Side-chain replacements in a minibinder against Cu-Zn superoxide dismutase

The binder covered a surface of eukaryotic Cu-Zn superoxide dismutase where beta strands met a group of loops. The strands offered valine and leucine among small and polar residues, while the loops were rich in aspartate, serine, glycine and proline.

Target sequence: MESGKSTVKAVAVISSADNNVRGSLHFLQHPNGVTHVKGTIFGLKPGLHGFHIHALGDTTNGCNSTGPHFNPLKKDHGAPSDTERHAGDLGNIVAGSDGVAAVSISDRQIPLSGQHSILGRAVVVHADPDDLGKGGHELSKTTGNAGGRIGCGIIGLQSSV

Starting minibinder, 83 residues: MIKVEVYSENDGYAENANPSIKVDGEWYELAVFPDDGKLKLLLYRLKDKKKLLTIEKEGIEDFETKVKIKGKELKVKVEVERQ

In silico complex, binder last:
Amino acid sequence: MESGKSTVKAVAVISSADNNVRGSLHFLQHPNGVTHVKGTIFGLKPGLHGFHIHALGDTTNGCNSTGPHFNPLKKDHGAPSDTERHAGDLGNIVAGSDGVAAVSISDRQIPLSGQHSILGRAVVVHADPDDLGKGGHELSKTTGNAGGRIGCGIIGLQSSV
Amino acid sequence: MIKVEVYSENDGYAENANPSIKVDGEWYELAVFPDDGKLKLLLYRLKDKKKLLTIEKEGIEDFETKVKIKGKELKVKVEVERQ
Repeated sequence: MESGKSTVKAVAVISSADNNVRGSLHFLQHPNGVTHVKGTIFGLKPGLHGFHIHALGDTTNGCNSTGPHFNPLKKDHGAPSDTERHAGDLGNIVAGSDGVAAVSISDRQIPLSGQHSILGRAVVVHADPDDLGKGGHELSKTTGNAGGRIGCGIIGLQSSV
Repeated sequence: MIKVEVYSENDGYAENANPSIKVDGEWYELAVFPDDGKLKLLLYRLKDKKKLLTIEKEGIEDFETKVKIKGKELKVKVEVERQ
């Protein structure tokens, strides 16, 4: 039995108003501080889609009520590899020709415990590519000009069974 | 997991699952992913989010290739990592 810090697991079930975008994502926070995000999202147009943690797990108006990108440090939007990024800025996921994105992301700014925990917030998939804060558009430093929110899910604790 | 390295002598180096690199003042993103037994490489210009290039490589295995952006040659190394 390992004592001390434990692994935290979370899940999000992705849905959309018209049932086109669906899937599930699993979050595993490793004791070293890295959170792994893995899963599959279906029903996507082939190509890049913006992929972000939004501040609110509020789906009372579908994905539109989930608020802005999760941004506890009040930074500009960026790429996951940038020091200037929202905590929720996870870049783009890629859908293949079959409309399926196999998500596999590792990130240190989306913990499942503590002050900046993403538990109870939302993960959101966007219609268009995220320009990673580098597009020169009026929305580049806020949303990445990624377009509409086409699928989302609340991030909750995972069942142990 | 797929790790992508992009190098140009004049425009620098990037390493990520979907690395970004700046060439002659403009940003680009490379995305490499498995699709139907192939590795596909997409090149996007971030300013207008235009897909400029698709390269397909048979098999899910390491490879190297070259990509031209504005006449400049970039070396791309793709590594397929287990787990």

All structures and binding effects described here were predicted by computation, and none was measured.

In the starting model, the binder's third strand set Trp27 against target Lys134, Phe33 against target Val94 and Asp35 against target Gly96 and Ser97. Binder Asn18 and Glu29 hydrogen-bonded to target Asn92, binder Tyr44 met target Leu48, and binder Leu46 and Lys49 reached the target loop running from Pro129 to Lys134. In each round, a script made one or two replacements in the reference, meaning the best design up to that point.

Round 1 combined Phe33Leu with Leu46His and was predicted to impair binding. Binder Phe33 had rested on target Val94, and binder Leu46 on target Asp131, Leu132 and Lys134. The variant could not be placed reliably, so its contacts were unknown. A polar ring may have substituted poorly for leucine, but either replacement could have been responsible, and neither was kept.

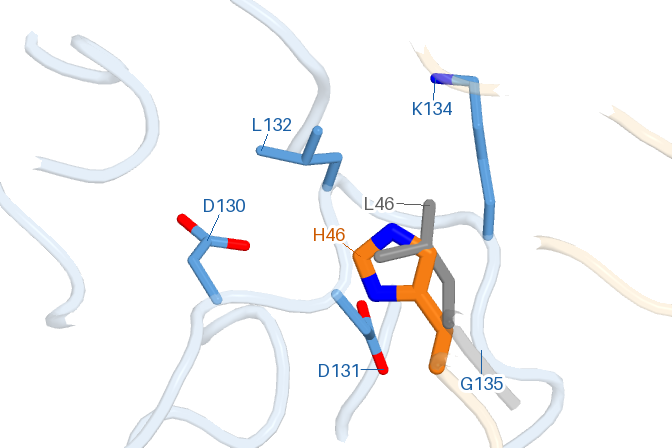
Leu46His near target Asp131, Leu132 and Lys134, with the old side chain in gray, the new one in orange and target residues in blue. Only one of the repeated predictions is pictured each time, with dashes for its possible hydrogen bonds; the text goes by what most predictions agree on, which may be fewer bonds.

In round 2, Asn16Leu with Asp35Val was inferior by the score. Binder Asn16 had only grazed target Ser81, whereas binder Asp35 had lain against target Gly96 and hydrogen-bonded to both the backbone and side chain of Ser97. A valine side chain cannot make those bonds, a plausible cause, although the paired change and an uncertain pose left this open.

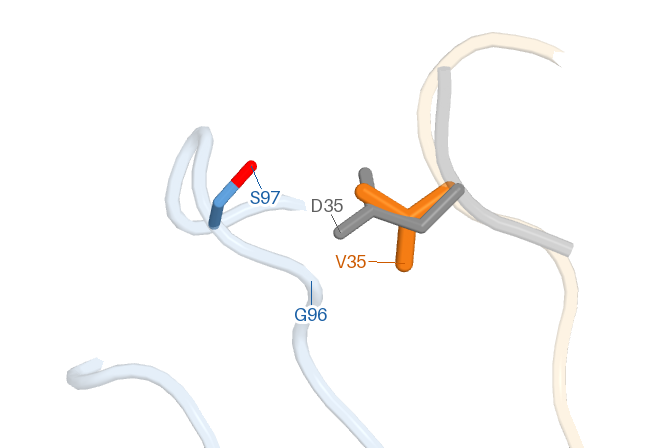
Asp35Val beside target Gly96 and Ser97, with the variant laid onto the earlier design's pose.

Gly59Ser, in round 3, was predicted to be neutral. Neither residue made lasting contact with the target from this binder loop, so the added hydroxyl apparently had no partner there. The starting design remained the reference.

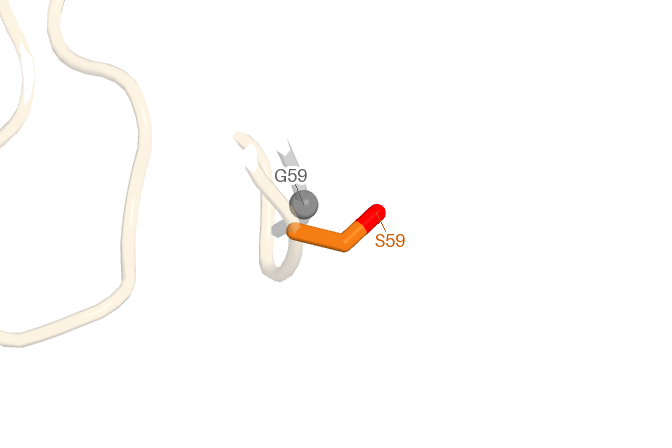
Gly59Ser, with no target residue near enough to be drawn.

Round 4 introduced Tyr13Glu, which was predicted to improve binding. Neither tyrosine nor glutamate engaged the target steadily from this loop, so the contacts did not explain the gain. An effect on the loop's shape or the binder's charge was possible. The variant became the reference.

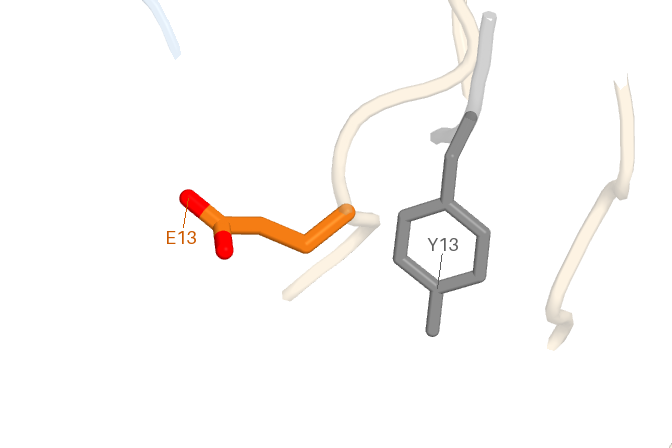
Tyr13Glu, with the old binder laid onto the new pose and no target residue close enough to show.

Asp35His followed in round 5 and was predicted to diminish binding sharply. The aspartate had hydrogen-bonded to target Ser97 despite the nearby negative charge of target Asp98. Histidine removed that like-charge pairing, yet no dependable complex emerged. The bonds of the compact carboxylate probably mattered more than any repulsion.

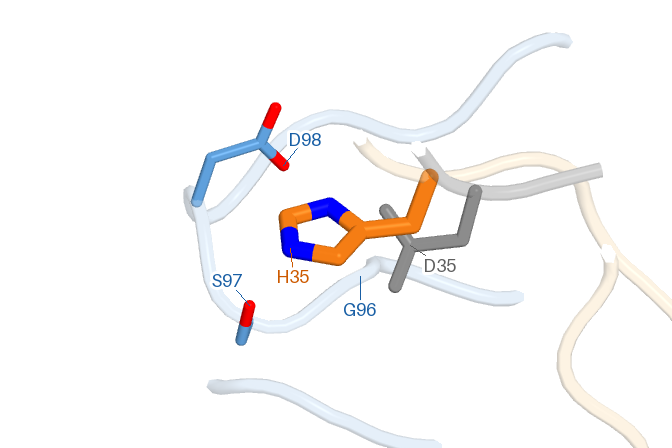
Asp35His with target Gly96, Ser97 and Asp98.

Round 6 paired Leu42Met with Lys49Met and came out level by the score. On the binder's fourth strand, either residue at position 42 merely brushed target Val94. On the fifth, Lys49 had touched target Pro129 and Asn145 and hydrogen-bonded to their backbones. Met49 lost those bonds and lay against target Pro129 and Asp131, while binder Leu46 lost contact with Asp131. Packing by the flexible methionine may have offset the losses. The pair was not carried forward.

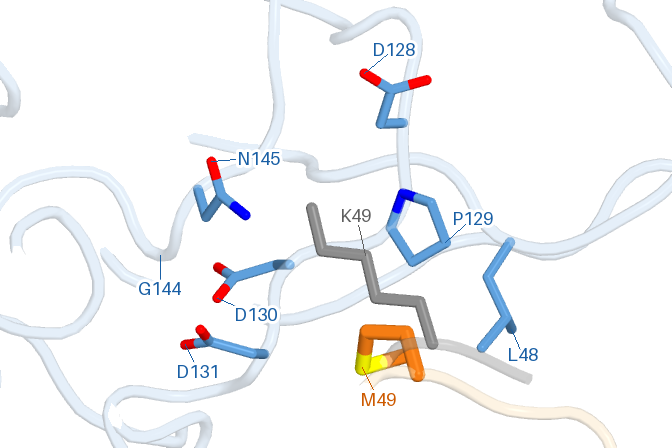
Lys49Met among target residues including Pro129, Asp131 and Asn145.

Lys40Tyr and Leu46Ile, tried in round 7, were predicted to be deleterious. Binder Lys40 had made only glancing contact with target Ser97, while binder Leu46 had fitted against target Asp131 and Leu132. The new pose was uncertain. Isoleucine branches closer to the backbone and may have fitted less well, but the bulky tyrosine could also have been the cause.

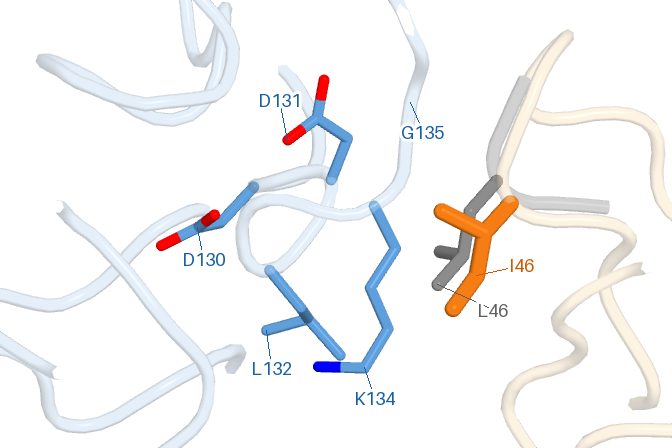
Leu46Ile beside target Asp130, Asp131, Leu132, Lys134 and Gly135.

In round 8, Asp35Arg was far inferior by the score. A long, positive side chain replaced the short acid at target Gly96 and Ser97, and the binder no longer had a well-defined placement. Arginine might have been expected to pair with target Asp98, so the result suggested that size and hydrogen-bond geometry outweighed charge matching here.

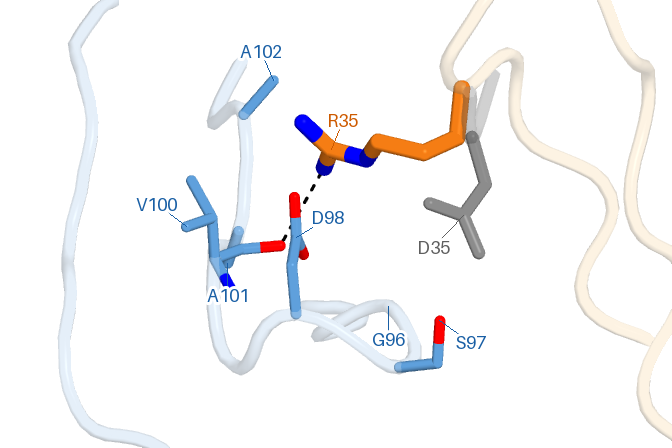
Arginine in place of binder Asp35, near target residues including Gly96, Ser97, Asp98 and Val100.

Round 9 made Gln83Ala, with no appreciable change in predicted binding. The binder's terminal glutamine had hydrogen-bonded to target Lys38, and alanine held no steady contact. That bond apparently contributed little, as is common at a mobile chain end. The reference kept its glutamine.

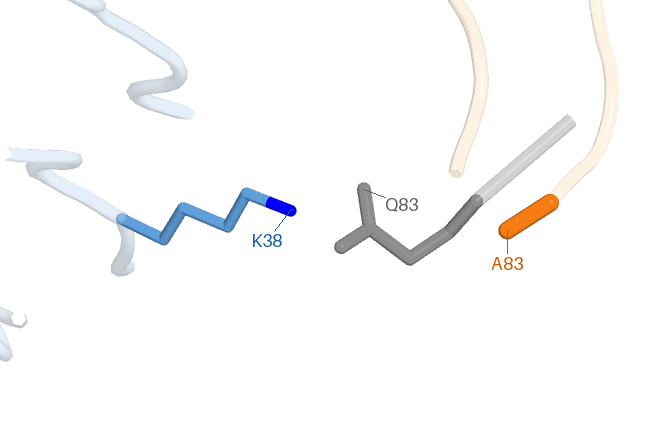
Gln83Ala with target Lys38.

Leu46Gln, in round 10, was predicted to be strongly deleterious. Leucine had nestled against target Asp131 and Leu132, whereas the glutamine variant gave no trustworthy pose. Because glutamine is similar in size but polar, this single replacement suggested that the site needed a nonpolar surface, despite the charged residues around it.

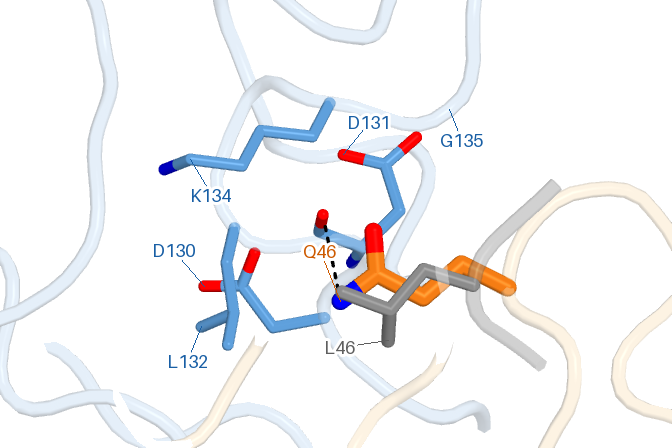
Leu46Gln near target Asp131, Leu132 and Lys134.

Round 11 tested Phe33Tyr, which was predicted to diminish binding. The phenyl ring had lain over target Val94 and Gly96, and with a hydroxyl added, the binding arrangement became uncertain. The extra group may have crowded this patch or lacked a hydrogen-bond partner.

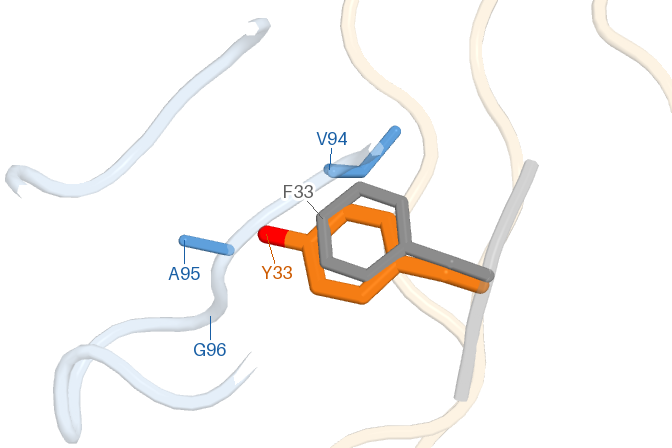
Phe33Tyr with target Val94, Ala95 and Gly96.

Lys49Tyr was inferior by the score in round 12. Lysine had supplied a slender chain for packing and an amine for bonding to the backbones of target Pro129 and Asn145. The tyrosine's contacts could not be established. Since methionine had been tolerated in round 6, the ring's bulk or rigidity seemed a likelier problem than the loss of charge.

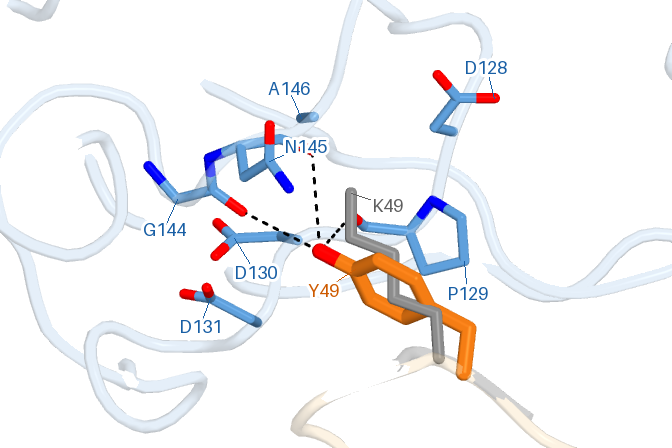
Lys49Tyr among target residues including Pro129, Asp131 and Asn145.

Round 13 joined Asp35Ser to Leu46Gly and was predicted to impair binding severely. Serine shortened the side chain that had bonded to target Ser97, and glycine removed the one that had met target Asp131 and Leu132. No convincing pose remained. Both positions had been sensitive to single replacements, but their shares in this loss could not be separated.

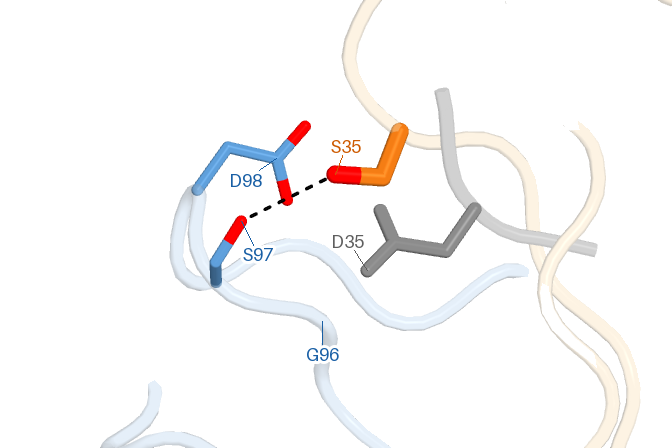
Asp35Ser beside target Gly96, Ser97 and Asp98.

In round 14, Glu29Gln with Lys49Phe was predicted to be deleterious. Binder Glu29 had hydrogen-bonded to target Asn92, and binder Lys49 to the backbones of target Pro129 and Asn145. Glutamine can still form hydrogen bonds and a phenyl ring cannot replace an amine, but the model was too uncertain to show what either did. The result echoed round 12 without isolating position 49. The reference still carried only Tyr13Glu.

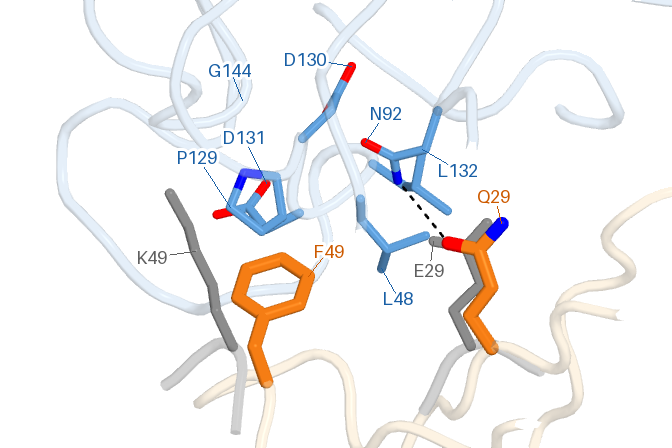
Lys49Phe and Glu29Gln with target residues including Leu48, Asn92, Pro129 and Asp131.

Tyr7Lys, in round 15, was predicted to boost binding greatly. Neither side chain held a steady contact with the target from this loop position, so direct contacts offered no explanation. Lysine may have altered the binder's local conformation or its long-range attraction to the acidic target loops. The replacement joined Tyr13Glu in the new reference.

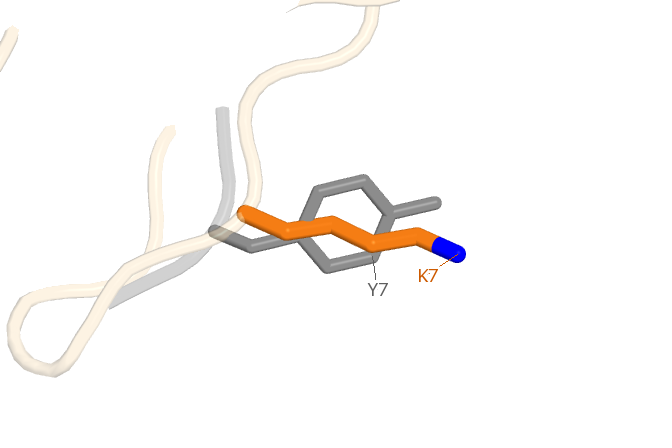
Tyr7Lys, with no target residue within drawing range.

Round 16 combined Glu13Gln with Phe33Val and was superior by the score. Binder Gln13 settled against target Thr83, where glutamate had made no lasting contact, and the smaller Val33 preserved the contact with target Val94. Binder Asp35 also gained packing against target Ser97 and no longer sat close to the like charge of Asp98. The smaller side chain may have let the strand seat differently, but neither replacement could be credited alone. Both were kept.

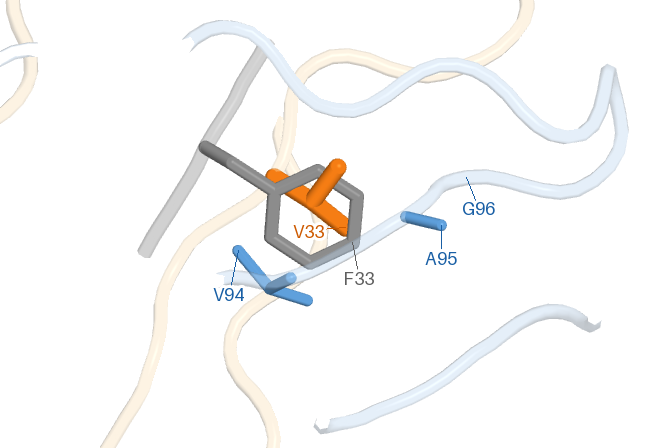
Phe33Val with target Val94, Ala95 and Gly96.

The design from round 16 was the best overall. It differed from the start by Tyr7Lys, Tyr13Gln and Phe33Val, was far superior to it by the score, and had a confidently modelled interface.

Final sequence: MIKVEVKSENDGQAENANPSIKVDGEWYELAVVPDDGKLKLLLYRLKDKKKLLTIEKEGIEDFETKVKIKGKELKVKVEVERQ

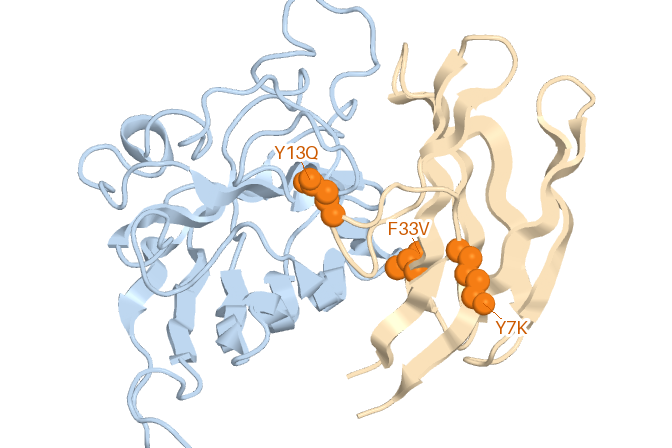
The whole final complex, with the target in pale blue, the binder in pale orange and side chains that differ from the start as orange spheres.

Against this target, the predictions most clearly favored keeping two binder residues: a short, hydrogen-bonding aspartate at position 35 for target Gly96 and Ser97, and a nonpolar leucine at 46 for target Asp131, Leu132 and Lys134. Binder position 33 suited a nonpolar partner for target Val94, with valine sufficient in the final design. Position 49 suited a long, flexible chain beside target Pro129, either lysine or, in one paired change, methionine. The contacts of binder Asn18 and Glu29 with target Asn92, Trp27 with target Lys134 and Tyr44 with target Leu48 persisted, but none was tested alone.

The predictions also favored lysine over tyrosine at binder position 7, and glutamate or glutamine at 13, although only the glutamine made steady contact with the target. They disfavored histidine or arginine at 35, glutamine at 46 and tyrosine at 33 or 49. Every paired change that removed Asp35 or Leu46, or put a ring at 49, was also predicted to diminish binding.